# Mutating a minibinder against a DUF4375 protein

The target is a DUF4375 domain-containing protein from Aneurinibacillus.

Target sequence: MAMFEEPDLLGVYCERRDKGHPEEYAFEITQKYMFNFFISNMNQLFAAEKAEVTDNMPPDEKAKLLYLKKASDREKLELIRRWYEDYKDSIYSSSGSFERAYMHRNSLLQNNEY

Starting binder: EEEEEEEEENRKQAAKALPKILEILKDNPGDPEIVDLAFEILKIILSAFDKDQKKKAYKAASEFNNEDIKETLLKILKKVD

Structure prediction before any mutation:
């Protein structure tokens, strides 16, 4: 089930920087991408109430869906809050941390391509 | 243009969440932990709304049957303008 996938934030940042966008722009796009994942996961959690459990689902996905179908409003909101708290540190990280990771990746590529 | 495409996707997804948050508030008006959490999540999703979506959300909030919750909903929606 895709509800709890982790986004590749560094990949999004690096893609924009590779295209020549300034670090402020790349950081903003990365934050918007992260926010979209947060909202999408929340909507999938809410949709689970009406989701059809099928026999061909992987067993761990099936168990997760059955749990979510039984979850109370309180439990659902607690999961959403936890996801937001986990991503809030990423959203409020400085652009400098992404830029340092980008420069490090570029250093590795130069050394490894020889 | 790429940022407009990402922002529009955020608006579409956030619009899907609003009715559910309002439903939770309607179903749990006496539970302060649920109500406070729902307000926090509402503030988060409203950051993605455009002007028309905020107007529709304000209209939906104005029709809310619990007066204490309605007052807070309308206060939140005024601040995003």
């Amino acid at each position: 089930m895709a509800m709890f996938e982790e986004p590749d934030l560094l990949g999004v940042y690096c893609e924009r920087r590779d295209k020549g966008h300034p670090e402020e722009y790349a950081f903003e796009i990365t934050q918007k991408y992260m926010f979209n994942f947060f909202i999408s996961n929340m909507n999938q959690l809410f949709a689970a109430e009406k989701a059809e459990v099928t026999d061909n689902m992987p067993p761990d996905e099936k168990a997760k869906l059955l749990y979510l179908k039984k979850a109370s409003d309180r439990e659902k909101l607690e999961l959403i809050r936890r996801w937001y708290e986990d991503y809030k540190d990423s959203i409020y990280s400085s652009s400098g941390s992404f830029e340092r990771a980008y420069m490090h990746r570029n250093s590795l590529l130069q050394n490894n391509e020889y | 243009e790429e940022e407009e495409e990402e922002e529009e996707e955020n608006r579409k997804q956030a619009a899907k969440a609003l009715p559910k948050i309002l439903e939770i508030l309607k179903d749990n008006p006496g539970d302060p932990e649920i109500v406070d959490l729902a307000f926090e999540i509402l503030k988060i999703i409203l950051s993605a709304f455009d002007k028309d979506q905020k107007k529709k959300a304000y209209k939906a909030a104005s029709e809310f049957n619990n007066e204490d919750i309605k007052e807070t909903l309308l206060k939140i929606l005024k601040k995003v303008d």

Every structure and binding outcome here is a computational prediction, not an assay result.

(1) The p.Lys16His + p.Ala17Ser + p.Ile24Asp variant is predicted to bind far less tightly than the starting binder, which remains the working design. The binder's Ile24 rests against target Phe46, Asp73 and Leu77, a partly greasy, partly acidic patch that probably suits aspartate poorly. The variant cannot be placed reliably on the target, so its new contacts are unknown.

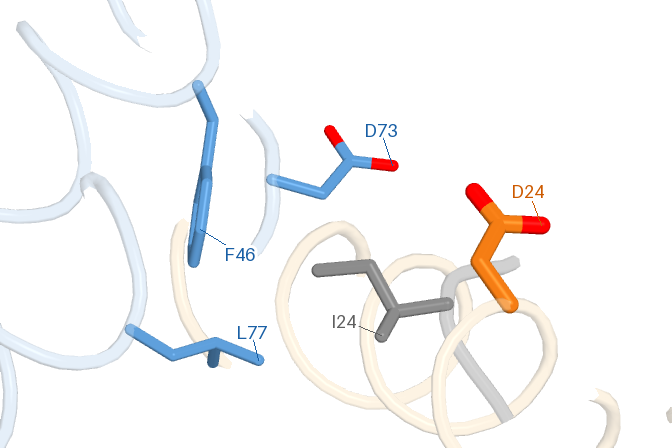
Binder p.Ile24Asp, with the old side chain in gray, the new one in orange and target Phe46, Asp73 and Leu77 in blue. These views use one predicted model apiece and draw its polar contacts as dashes; the description keeps to bonds found in a majority of the models.

(2) Within the binder, p.Asn28Gln + p.Glu33Asp + p.Ala38Pro sharply decreases predicted affinity. Position 28 loses its hydrogen bond to target Asp73, and position 33 its salt bridge to target Arg74. Proline may also distort the binder's second helix, but these effects cannot be separated.

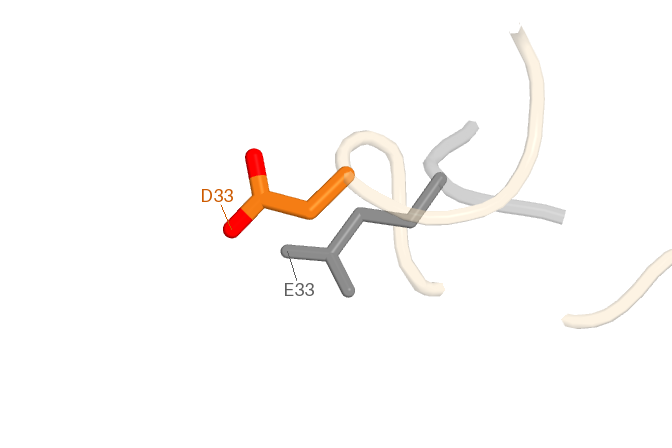
Binder p.Glu33Asp, with the old binder overlaid on the new pose and no target residue near enough to draw.

(3) Modelling places p.Ile45Leu level with the working design, so Ile45 stays. Isoleucine only grazes target Ile39 and Met42, while leucine settles against Ile39 to no evident benefit.

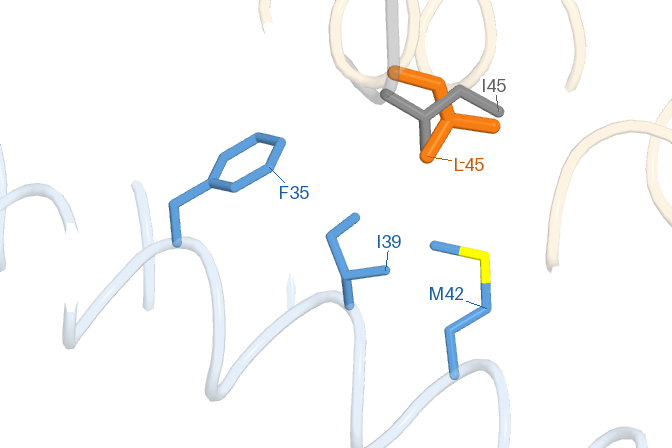
Binder p.Ile45Leu beside target Phe35, Ile39 and Met42.

(4) The p.Glu3Asp + p.Gln13Asn + p.Leu37Glu variant is predicted to bind more tightly and becomes the working design. The shorter Asp3 escapes the like charge of target Glu28, forming a salt bridge with target Arg16 and a hydrogen bond to Tyr25. Binder Asn13 gains a hydrogen bond to target Asn36, while Glu37 lies against target Leu77 and Arg81 as leucine did. Any of the three could contribute.

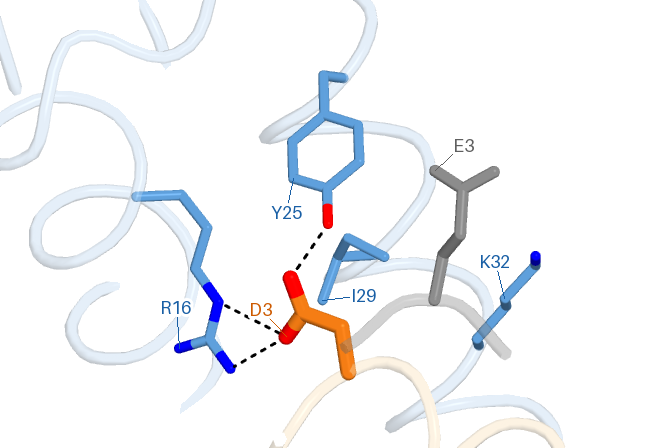
Binder p.Glu3Asp among target Arg16, Tyr25, Ile29 and Lys32.

(5) Introducing p.Glu6Phe + p.Ala17Phe + p.Glu37Met greatly lowers computed affinity. Binder Phe6 covers target Lys32, Tyr33 and Asn36 but gives up a hydrogen bond to Asn36. Phe17 presses on target Met42, Asn43 and Phe46, which alanine only brushed, and binder Met37 keeps glutamate's neighbours. Crowding or lost polar bonding may outweigh the added contact.

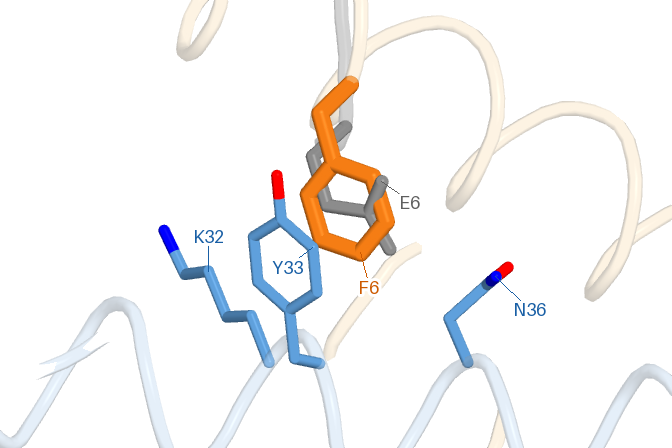
Binder p.Glu6Phe beside target Lys32, Tyr33 and Asn36.

(6) The prediction for p.Asp3Gly + p.Glu33Asp + p.Ile41Leu is about even with the working design, which is kept. Glycine drops the bonds to target Arg16 and Tyr25, binder Asp33 still pairs with target Arg74, and Leu41 touches target Met42 as well as Ile80. Either position 3 matters little or the other changes compensate.

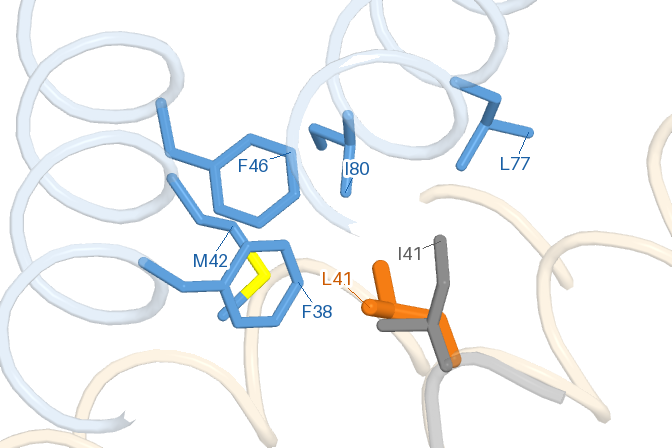
Binder p.Ile41Leu among target Phe38, Met42, Phe46, Leu77 and Ile80.

(7) The p.Glu37Gln variant is expected to bind about as tightly as the working design and is not adopted. Glutamine stays against target Leu77 and trades contact with target Arg81 for a hydrogen bond to Glu78. A negative charge seems dispensable here.

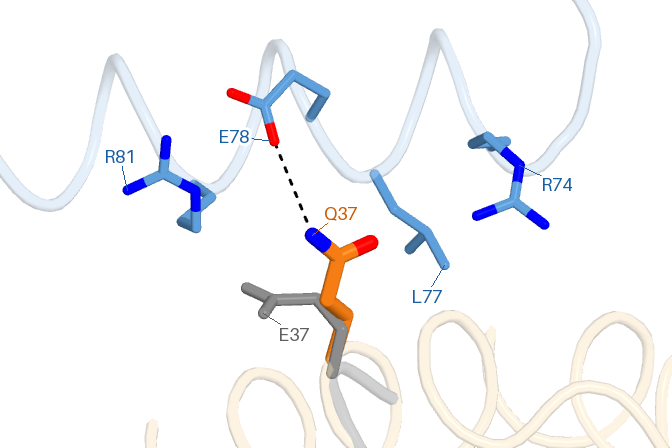
Binder p.Glu37Gln near target Arg74, Leu77, Glu78 and Arg81.

(8) Making p.Glu6Leu + p.Glu9His + p.Asp31Gln leaves predicted affinity essentially unchanged, and the working design stands. Leu6 lies along target Lys32, Tyr33 and Asn36 without glutamate's hydrogen bond, and binder position 9 still only skims Asn36. Gln31 loses the salt bridge to target Arg74, a loss that extra packing may offset.

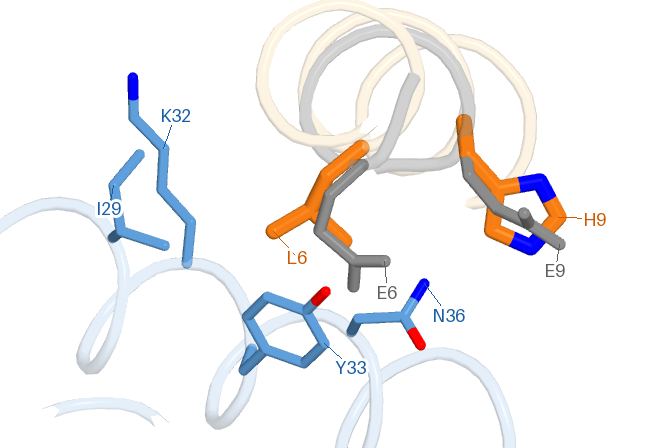
Binder p.Glu6Leu + p.Glu9His near target Ile29, Lys32, Tyr33 and Asn36.

(9) Modelling ranks p.Asn10Phe above the working design, and it is carried forward. Asparagine touched target Asn36 and hydrogen-bonded to the backbone of Lys32. Phenylalanine lies against both and reaches target Phe35, so broader nonpolar contact plausibly repays the lost bond. Elsewhere, binder Ile21 now meets target Met42.

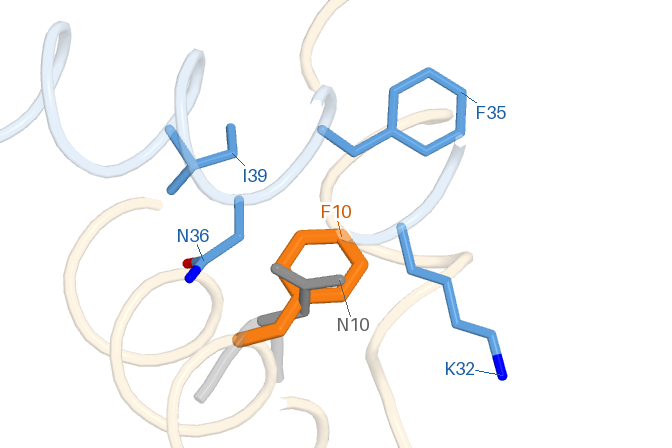
Binder p.Asn10Phe beside target Lys32, Phe35, Asn36 and Ile39.

(10) The complex with the p.Ile24Glu variant is predicted to be far weaker. Isoleucine sat against target Phe46 and Leu77. Glutamate keeps Leu77 but leaves Phe46 and brings its charge close to target Asp73, probably adding repulsion to a loss of hydrophobic contact.

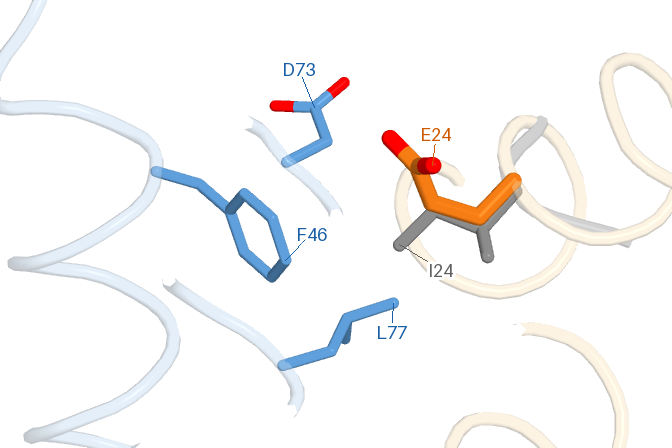
Binder p.Ile24Glu facing target Phe46, Asp73 and Leu77.

(11) The p.Asp3Ala + p.Glu6Asp + p.Glu37Asp change decreases modelled affinity. Ala3 cannot keep the bonds to target Arg16 and Tyr25. Both new aspartates retain their salt bridges, to target Arg16 and Arg81, but the shorter Asp37 no longer nestles against target Leu77 and Arg81. Since glycine at position 3 was tolerated in variant 6, that lost reach is a reasonable, unproven suspect.

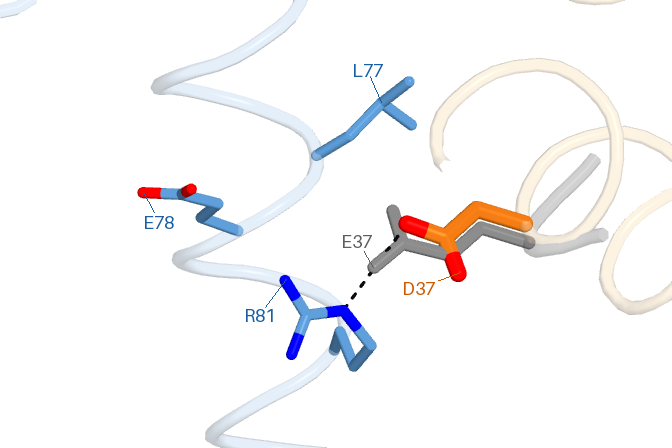
Binder p.Glu37Asp near target Leu77, Glu78 and Arg81.

(12) Computation puts p.Glu2Asp + p.Glu7Asp + p.Ile34Val ahead of the working design, and all three are kept. Asp2 leaves behind both an attraction to target Lys19 and a repulsion from Glu15. Binder Asp7 preserves the salt bridge to target Lys32, and Val34 touches target Leu77 in addition to Arg74. No single mutation can be given the credit.

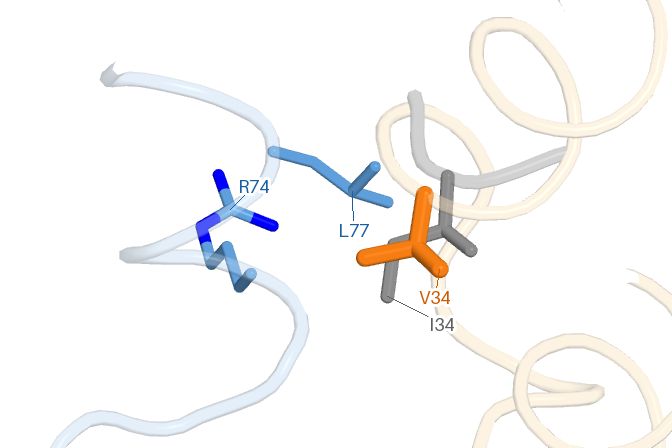
Binder p.Ile34Val beside target Arg74 and Leu77.

(13) The p.Ile24Ala variant is predicted to bind much less tightly. Where isoleucine leaned on target Phe46 and Asp73, alanine misses Phe46 and scarcely reaches Asp73 or Leu77. Binder Lys20 also loses its salt bridge to target Glu49. As alanine adds no charge, this position appears to need hydrophobic bulk in its own right.

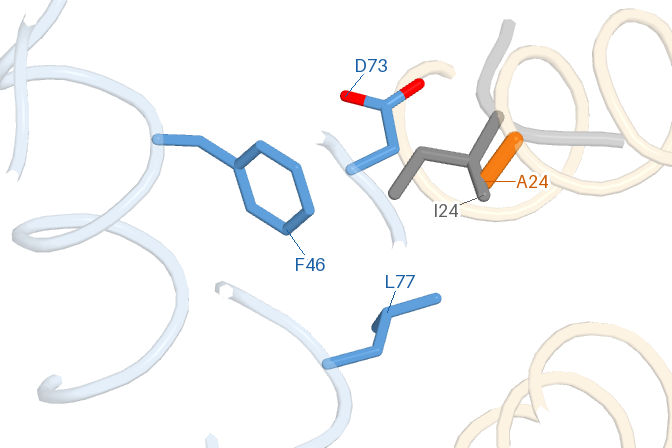
Binder p.Ile24Ala facing target Phe46, Asp73 and Leu77.

(14) Within the binder, p.Asp3Trp + p.Phe10Asn + p.Ser47Met reduces expected affinity. Trp3 spreads over target Tyr25, Glu28, Ile29 and Lys32 but forfeits aspartate's polar bonds. Asn10 loses target Phe35, which binder Met47 now contacts more fully. Undoing the gain of variant 9 likely explains at least part of the decline.

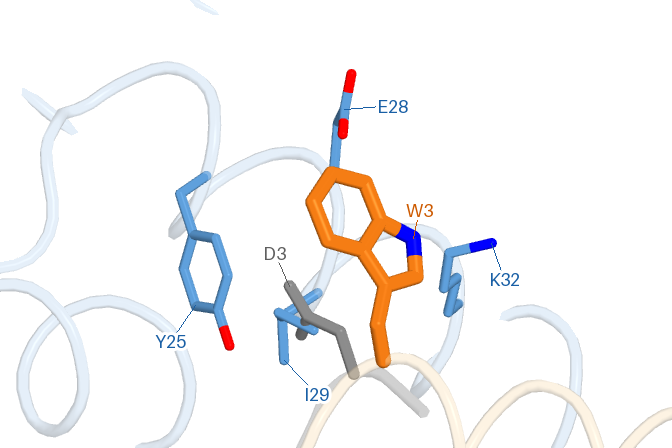
Binder p.Asp3Trp near target Tyr25, Glu28, Ile29 and Lys32, with the old binder overlaid on the new pose.

(15) The prediction for p.Phe10Leu + p.Lys20Pro + p.Glu37Leu falls below the working design. Both leucines keep their predecessors' partners. Pro20 still touches target Phe46 but cannot pair with target Glu49, and it may strain the binder's first helix, though its effect is not isolated.

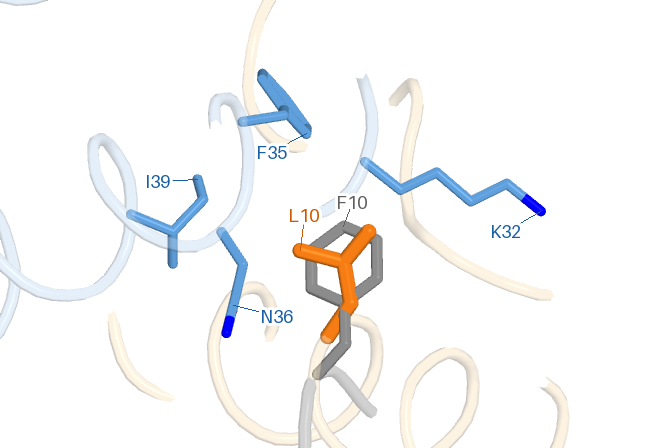
Binder p.Phe10Leu beside target Lys32, Phe35, Asn36 and Ile39.

(16) The p.Val34Thr variant is computed to bind far less tightly. Threonine is about valine's size, yet it only grazes target Arg74 and Leu77, where valine sat snugly. Binder Asn28 also loses its hydrogen bond to target Asp73. Swapping a methyl for a hydroxyl apparently spoils a site that prefers a nonpolar group.

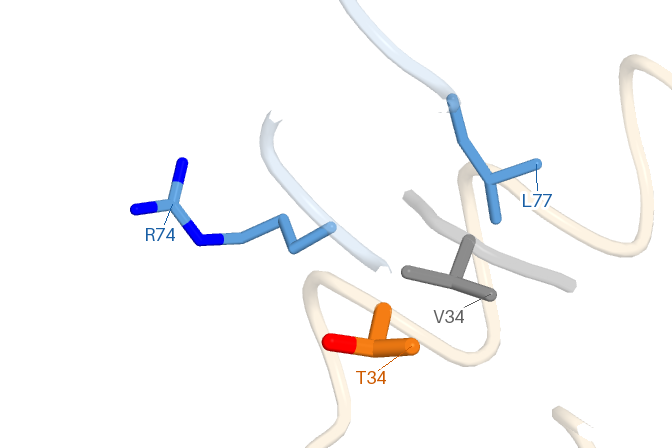
Binder p.Val34Thr beside target Arg74 and Leu77.

The best design overall is variant 12, predicted to bind far better than the start. It carries p.Glu2Asp + p.Glu3Asp + p.Glu7Asp + p.Asn10Phe + p.Gln13Asn + p.Ile34Val + p.Leu37Glu.

Final binder: EDDEEEDEEFRKNAAKALPKILEILKDNPGDPEVVDEAFEILKIILSAFDKDQKKKAYKAASEFNNEDIKETLLKILKKVD

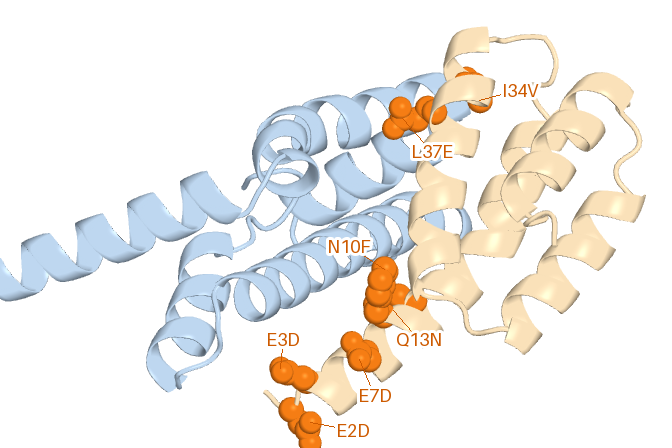
The final complex, with the target in pale blue, the binder in pale orange and side chains that differ from the start as orange spheres.

Against this target, the predictions favor two helices presenting a hydrophobic face. The clearest preferences are isoleucine at binder position 24, against target Phe46; valine or isoleucine at 34, by target Arg74 and Leu77; and phenylalanine over asparagine at 10, against target Phe35. Binder Ile21, Ile41 and Ile44 complete that face. Position 37 seems suited to glutamate or glutamine, both long enough to reach target Leu77.

Around this core, the favored design pairs binder Asp3 and Glu6 with target Arg16, Asp7 with target Lys32, Lys20 with target Glu49, and Asp31 and Glu33 with target Arg74, though some of these pairs look replaceable. The predictions argue most firmly against a small or acidic residue at 24 and a polar one at 34. More tentatively, since the evidence comes from combined mutations, they discourage proline within the helices and adding bulky rings simply to gain contact.